# Designing a minibinder for bacterial translation initiation factor IF-3

Target: MDLVEIAPQAKPPVCKIIDFGKFKYEQQKREKIQRKNQIVSVLKEIRFHPNTDVHDFEFKTKHAINFLEEGNKVKATVMFKGREMAYTGQGKDLLNRFIERTEEIAKVETPIKLEGRNMSVILVPISKKGKKQKK

Starting binder: GPPPPSSPAALREARELVEWAKRMLEPPKGFSPEDVLEDISLLAEQGGPDTRAGARIAKRIVERLVQ

Folding the sequences together gives this model.
């Protein structure tokens, strides 16, 4: 009697083996899902200049929107050089427009602040639950 | 040989980025080539596939423009 003659009619024994394989497969699947659920968003950076015109603004904002839609945070920075520090109001206006332009998909994590020669804001994607209205 | 054909979106990104860079380099803005190229490099590092491909193309073009 050799191993070769273990040709079973054994659908019932196969069910037992299938249950073990299913358990092992499900365990591996659960572990993989847990690792995916720990995905950390990355901070992306977009730089503006104080003299950004509408075309430059739209160009940079389009890329920022893509970053936000991918689940990443965005740091938008206005860099001032030399005497441009007299025009920080322009930088603040630009960042306010950026915030308004992205308000449906992102919210402010870090408010606009000036640190040295850089004025920046950090946005995070909104985790939409679908329904905002309970009425 | 040449890289795989870029998507239409990647080519559009490249064209738009070159036009943007030209605007930034021209008076009265007159931004330094280094600043402009750094902004392009940020997109080439951070963007999705089409944006990275477009930014790489644009970087080569702008580097030749500022030589």
């Amino acid at each position: 009697m050799d191993l070769v003659e273990i040709a079973p009619q054994a659908k019932p024994p196969v069910c037992k083996i299938i249950d073990f394989g299913k358990f092992k497969y499900e365990q591996q699947k659960r572990e993989k899902i847990q690792r995916k659920n720990q995905i950390v968003s990355v901070l992306k950076e977009i730089r503006f200049h104080p003299n950004t015109d509408v075309h430059d603004f739209e160009f940079k904002t389009k890329h920022a929107i893509n970053f936000l839609e991918e689940g990443n945070k965005v740091k938008a920075t206005v860099m001032f050089k030399g005497r441009e520090m007299a025009y920080t109001g322009q930088g603040k206006d630009l960042l306010n427009r950026f915030i308004e332009r992205t308000e449906e998909i992102a919210k402010v994590e870090t408010p606009i602040k000036l640190e040295g020669r850089n004025m920046s804001v950090i946005l995070v994607p909104i985790s939409k639950k679908g329904k905002k209205q309970k009425k | 040989g040449p890289p795989p054909p870029s998507s239409p979106a990647a080519l559009r990104e490249a064209r738009e980025l070159v036009e943007w860079a030209k605007r930034m380099l021209e008076p009265p803005k007159g931004f330094s080539p280094e600043d402009v190229l750094e902004d392009i490099s940020l997109l080439a590092e951070q963007g999705g596939p089409d944006t990275r491909a477009g930014a790489r193309i644009a970087k080569r073009i702008v580097e030749r423009l500022v030589q």

Every structure and every effect on binding here comes from computer prediction, not from a laboratory measurement.

## Round 1: D35Y and L42F

We begin with D35Y and L42F, and the design ranks far worse. Both sites are on the binder's second helix, where Asp35 forms a salt bridge with target Lys81 and a backbone hydrogen bond to target Arg47, and Leu42 rests against that same arginine. The variant has no reliable docked position. Aromatic bulk may fit poorly here, but we can't blame either swap alone.

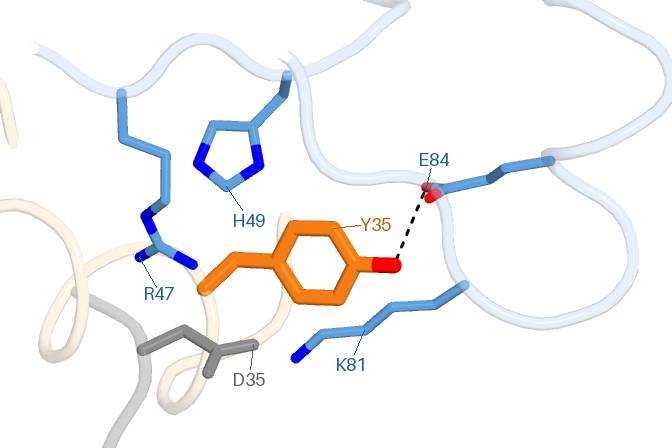
D35Y near target Arg47, His49 and Lys81, with the old side chain gray, the new one orange and target residues blue. The close-ups each come from a single predicted structure, whose polar contacts are dashed; the description keeps to bonds found in a majority of the models.

## Round 2: K29L and L42Y

With K29L and L42Y, predicted affinity falls sharply from the baseline, still our starting design. Binder Lys29, in a loop, hydrogen-bonds to the backbone of target Asn51, which a leucine side chain cannot do. Meanwhile, position 42 again puts a ring where leucine met target Arg47. The docking is too uncertain to show which matters.

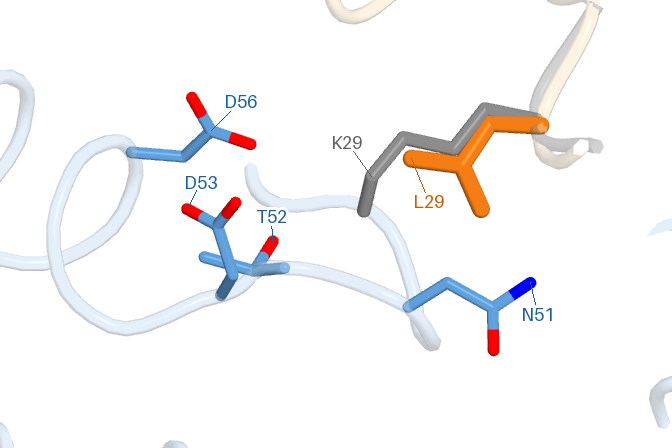
K29L laid onto the baseline pose, beside target Asn51, Thr52 and Asp53.

## Round 3: Q46K

The single swap Q46K ranks far worse. Binder Gln46, on the second helix, lies along a target strand, making hydrogen bonds that involve the backbone at Lys44 and Glu45, and touching Phe67. Lysine yields no trustworthy complex. Plausibly, a neutral amide suits this strand better than a positive charge next to target Lys44.

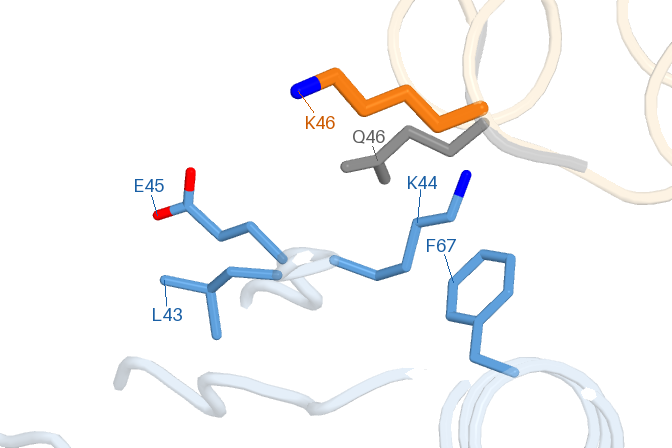
Q46K placed on the baseline pose, with target Lys44, Glu45 and Phe67.

## Round 4: K29Q and D39P

Now take K29Q with D39P: predicted affinity falls steeply. Binder Asp39 normally forms salt bridges with target Arg47 and Lys60 and a hydrogen bond to His49. Proline removes that charge and tends to disrupt a helix like this one. That is a likely culprit, but the binder's loop lysine changes too, and there is no dependable pose to inspect.

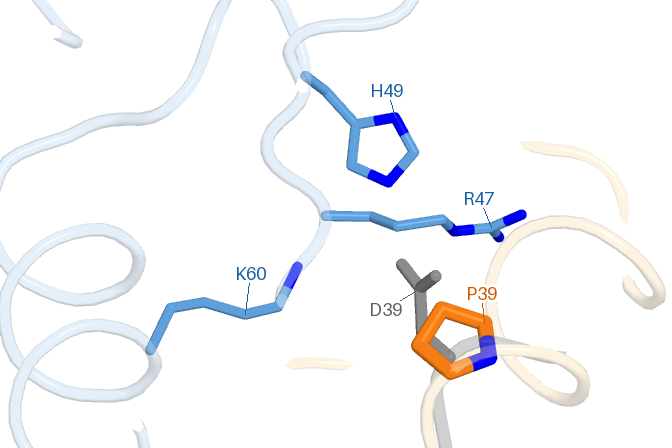
D39P overlaid on the baseline pose, among target Arg47, His49 and Lys60.

## Round 5: M24K

M24K ranks about level with the baseline, so we keep methionine. On the binder's first helix, Met24 touches target His49 and Asp56. Lysine retains the Asp56 contact but brings its charge close to target Lys60, and the hydrogen bonds from binder Lys29 and Asp39 disappear. Perhaps the nearby aspartate offsets these costs.

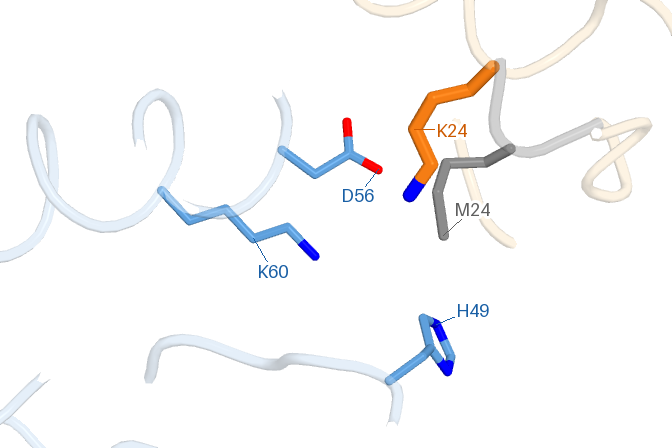
M24K with target His49, Asp56 and Lys60.

## Round 6: Q46H

Next comes Q46H, which ranks worse. Histidine preserves the backbone hydrogen bond with target Lys44 and sits against Lys44, Glu45 and Phe67. What goes missing is glutamine's hydrogen bond to the Glu45 backbone. This suggests that filling the space isn't enough: the reach and geometry of the amide count.

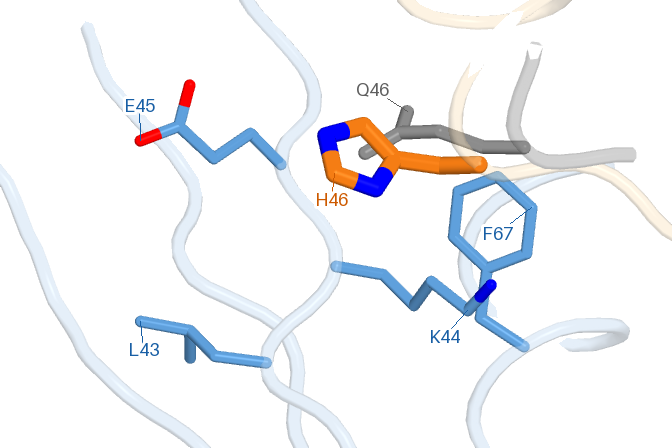
Q46H beside target Lys44, Glu45 and Phe67.

## Round 7: D35V

After D35V, predicted affinity is essentially unchanged, and the swap is not kept. Valine gives up the salt bridge to target Lys81 and the backbone bond to Arg47, and only grazes those residues and His49. Binder Trp20 and Glu38 also lose their packing against target Asp56 and Arg47, respectively. Apparently, a salt bridge can be present without being essential.

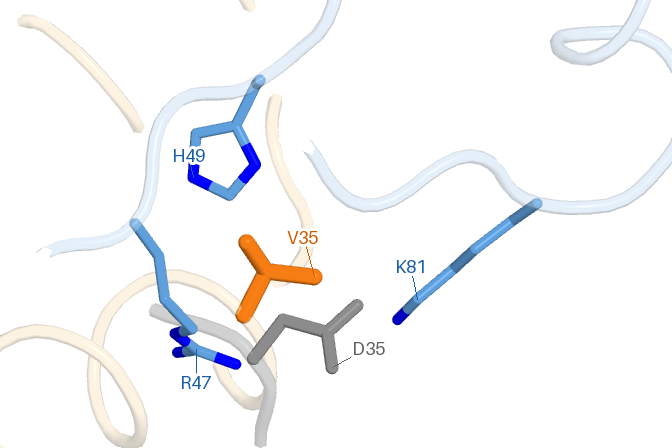
D35V near target Arg47, His49 and Lys81.

## Round 8: L43S

L43S ranks far below the baseline. The binder's Leu43, on its second helix, nestles against Phe59 and His63 on a target helix. Serine is small and polar, a poor cover for those rings, and the binder no longer docks convincingly. We can infer that this hydrophobic contact helps anchor it.

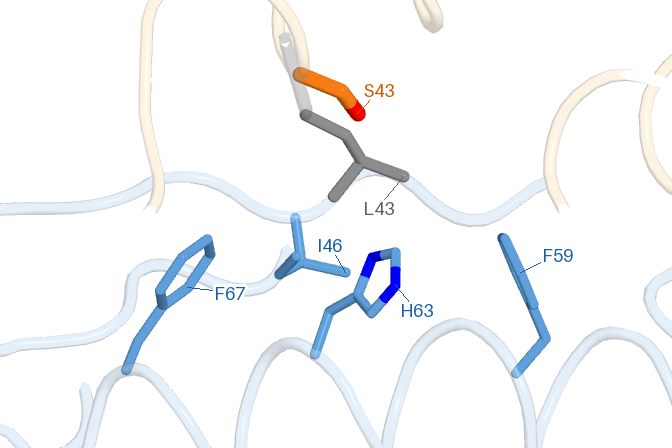
L43S with target Ile46, Phe59, His63 and Phe67.

## Round 9: L43R and Q46Y

Combine L43R with Q46Y, and predicted affinity falls a long way. Arginine puts a charge where the binder's leucine met target Phe59 and His63, while tyrosine replaces the amide that bonded to the target strand. Either could do the damage, and with no credible pose we can't separate them.

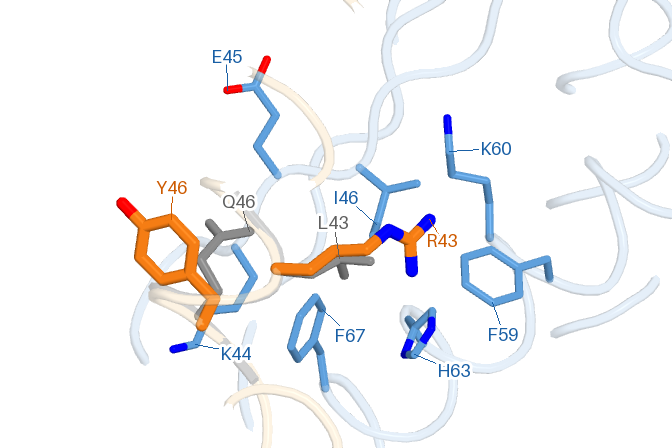
L43R and Q46Y laid onto the baseline pose, around target Lys44, Glu45, Phe59, His63 and Phe67.

## Round 10: L42W and Q46L

The pair L42W and Q46L ranks worse. Tryptophan is much larger than the leucine that leaned on target Arg47, and leucine at 46 cannot make glutamine's side-chain hydrogen bond. The placement is again uncertain. Notice that each aromatic at 42 has come with another swap, so the case against a ring there is circumstantial.

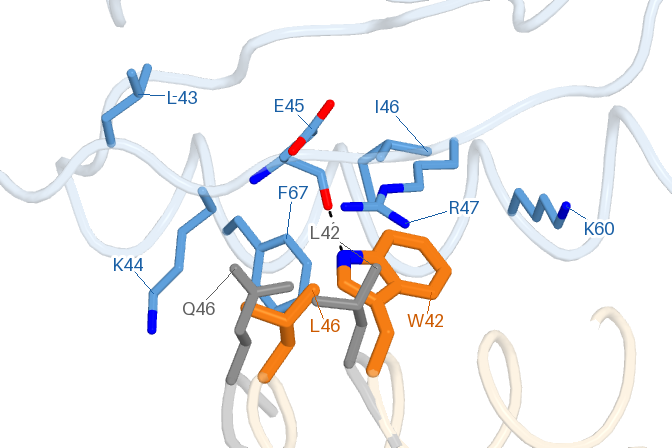
L42W and Q46L near target Lys44, Glu45, Arg47 and Phe67.

## Round 11: D39N

With D39N, predicted affinity falls. Asparagine has nearly the shape of aspartate but no charge. The salt bridges to target Arg47 and Lys60 dwindle to glancing contacts, the His49 hydrogen bond goes, and binder Glu38 stops packing against Arg47. So the negative charge seems to be what this basic patch rewards.

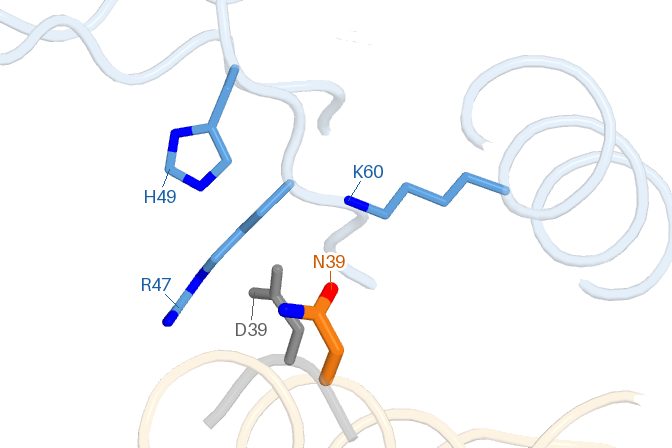
D39N among target Arg47, His49 and Lys60.

## Round 12: L43A

L43A ranks much worse. Alanine is nonpolar and comfortable in a helix, but its methyl group probably can't reach target Phe59 and His63 as leucine does, and no convincing complex emerges. Size appears to matter here along with hydrophobicity.

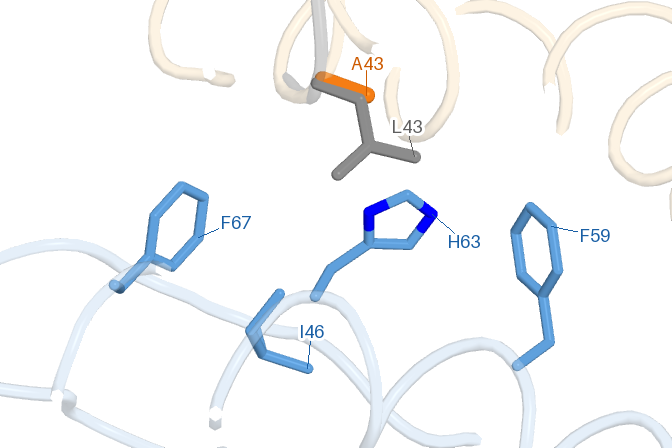
L43A overlaid on the baseline pose, with target Ile46, Phe59, His63 and Phe67.

## Round 13: F31Y

With F31Y, predicted affinity rises, and this becomes our baseline. Phe31, in the binder's loop, rests on target His49. Tyrosine keeps that contact and adds a hydrogen bond to target Asp56. Nearby, binder Lys29 trades its bond to target Asn51 for a salt bridge with Asp53, and binder Asp35 settles against His49. The likely advantage is a hydroxyl that finds a partner without sacrificing the ring's packing.

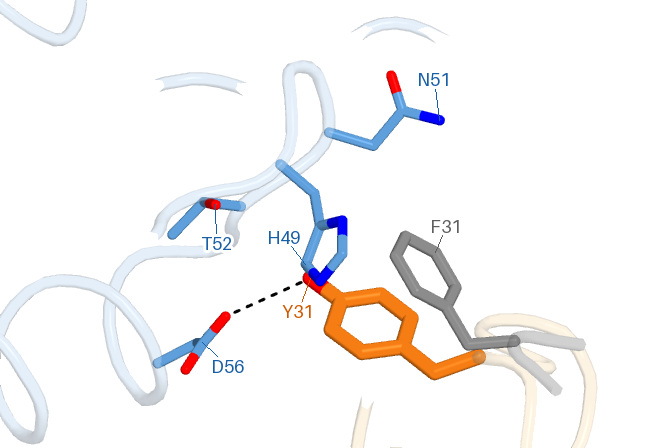
F31Y beside target His49, Asn51 and Asp56.

## Round 14: L17A and G48S

L17A and G48S together rank far better, and both join Tyr31 in the baseline. On the binder's first helix, Leu17 lay against target Phe59, which alanine only brushes. In a binder loop, Gly48 had no consistent partner, and serine just skims target Glu70. Meanwhile, binder Leu43 regains contact with Phe59. A smaller residue at 17 may let the helices seat better, or serine may steady the loop, but neither swap is tested alone.

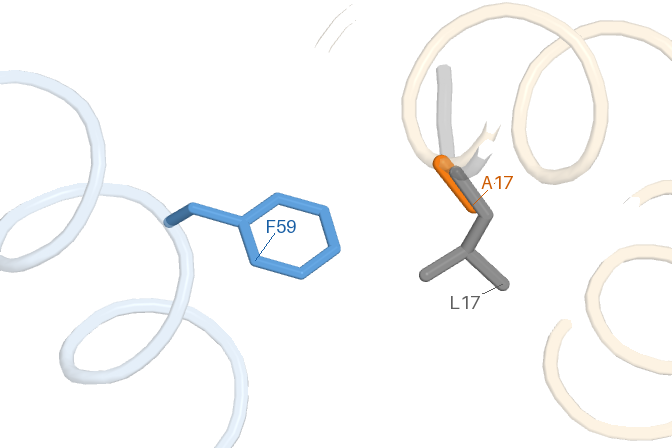
L17A next to target Phe59.

## Round 15: E13G

E13G ranks far worse than this new baseline. Glu13, on the binder's first helix, formed a salt bridge with target Lys62 at the start, but by now only grazes His63. Glycine makes no lasting contact, and the binder shifts position. So slight a lost contact hardly explains the result; glycine's flexibility may weaken the helix.

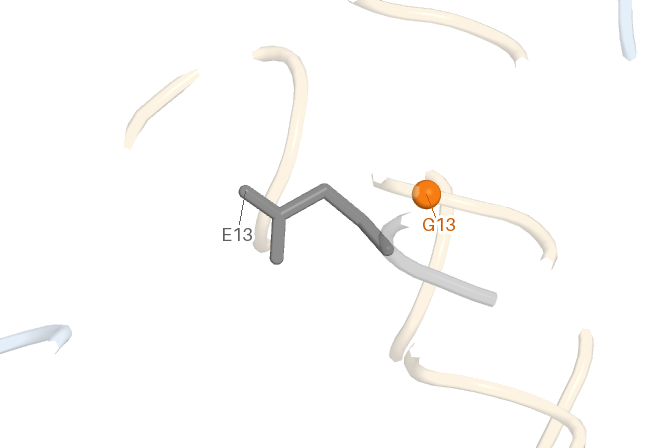
E13G with the old binder laid onto the new pose, and no target residue close enough to draw.

## Round 16: E26R and K29Y

For E26R with K29Y, predicted affinity falls. Both sit in the binder's loop, where position 26 has no regular target partner before or after. In the current baseline, Lys29 once more bonds to the backbone of target Asn51, and lies against Asp53. Tyrosine touches and hydrogen-bonds to Asp53 but loses Asn51. That may be a poor exchange, though the charge reversal at 26 could also contribute.

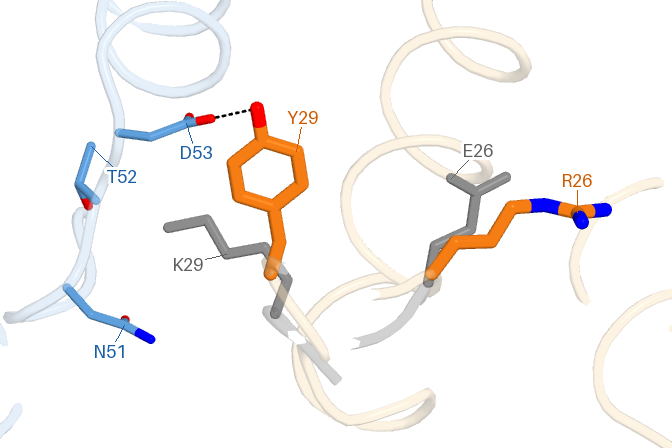
E26R and K29Y near target Asn51, Thr52 and Asp53.

## Round 17: L43N

L43N ranks far worse. Asparagine is close to leucine in size, yet it offers a polar amide to target Phe59 and His63, and the docking becomes unreliable. Taken with serine and alanine, this suggests that binder position 43 needs both bulk and a nonpolar surface.

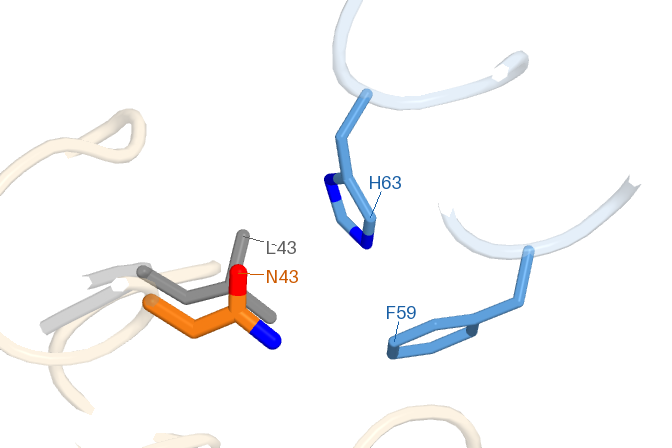
L43N placed on the baseline pose, against target Phe59 and His63.

## Round 18: K29F

K29F, on its own, ranks worse. Phenylalanine still touches target Asp53, but the hydrogen bond to the Asn51 backbone is gone, as is the positive charge beside that aspartate. As with tyrosine, a ring seems a poor substitute for lysine's flexible, charged tip.

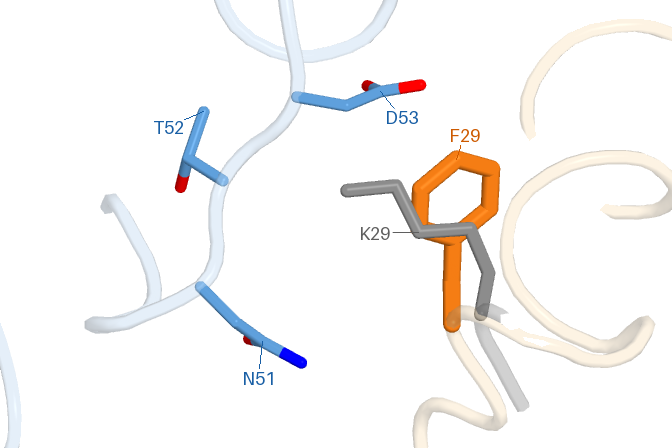
K29F beside target Asn51, Thr52 and Asp53.

## What the target wants

The best design comes from round 14 and carries L17A, F31Y and G48S. It ranks far better than the start, with a confidently predicted interface.

Final binder: GPPPPSSPAALREAREAVEWAKRMLEPPKGYSPEDVLEDISLLAEQGSPDTRAGARIAKRIVERLVQ

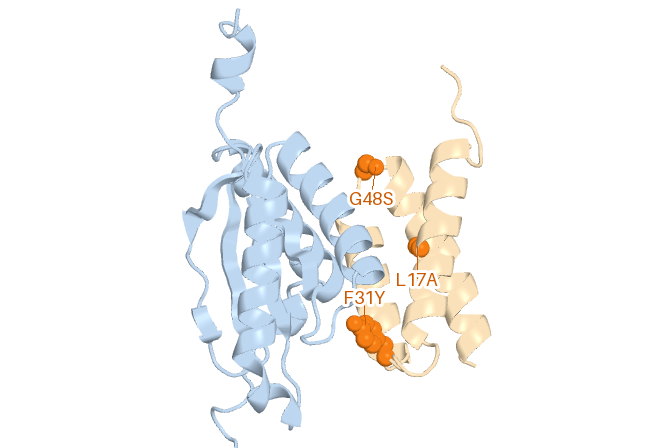
The final complex, with the target pale blue, the binder pale orange and side chains that differ from the start as orange spheres.

On the binder's second helix, the predictions favor a substantial hydrophobic side chain at 43, leucine, against target Phe59 and His63. They favor glutamine at 46, bonding to the target strand at Lys44 and Glu45, and a negative charge at 39, finally paired with target Lys60. Binder Glu38 and Leu42 engage target Arg47, while position 35 tolerates valine.

In the binder's loop, they favor tyrosine at 31, linking target His49 and Asp56, and lysine at 29, beside target Asn51 and Asp53. On the first helix, Trp20 meets target Asp56 and Phe59, and Glu16 pairs with target Lys62, though neither is varied. Alanine at 17 and serine at 48 are supported only as a pair.

The predictions argue against small or polar residues at binder position 43, replacing the amide at 46, neutralizing 39, rings at 29 and glycine at 13. Less certainly, they also discourage aromatic bulk at 42.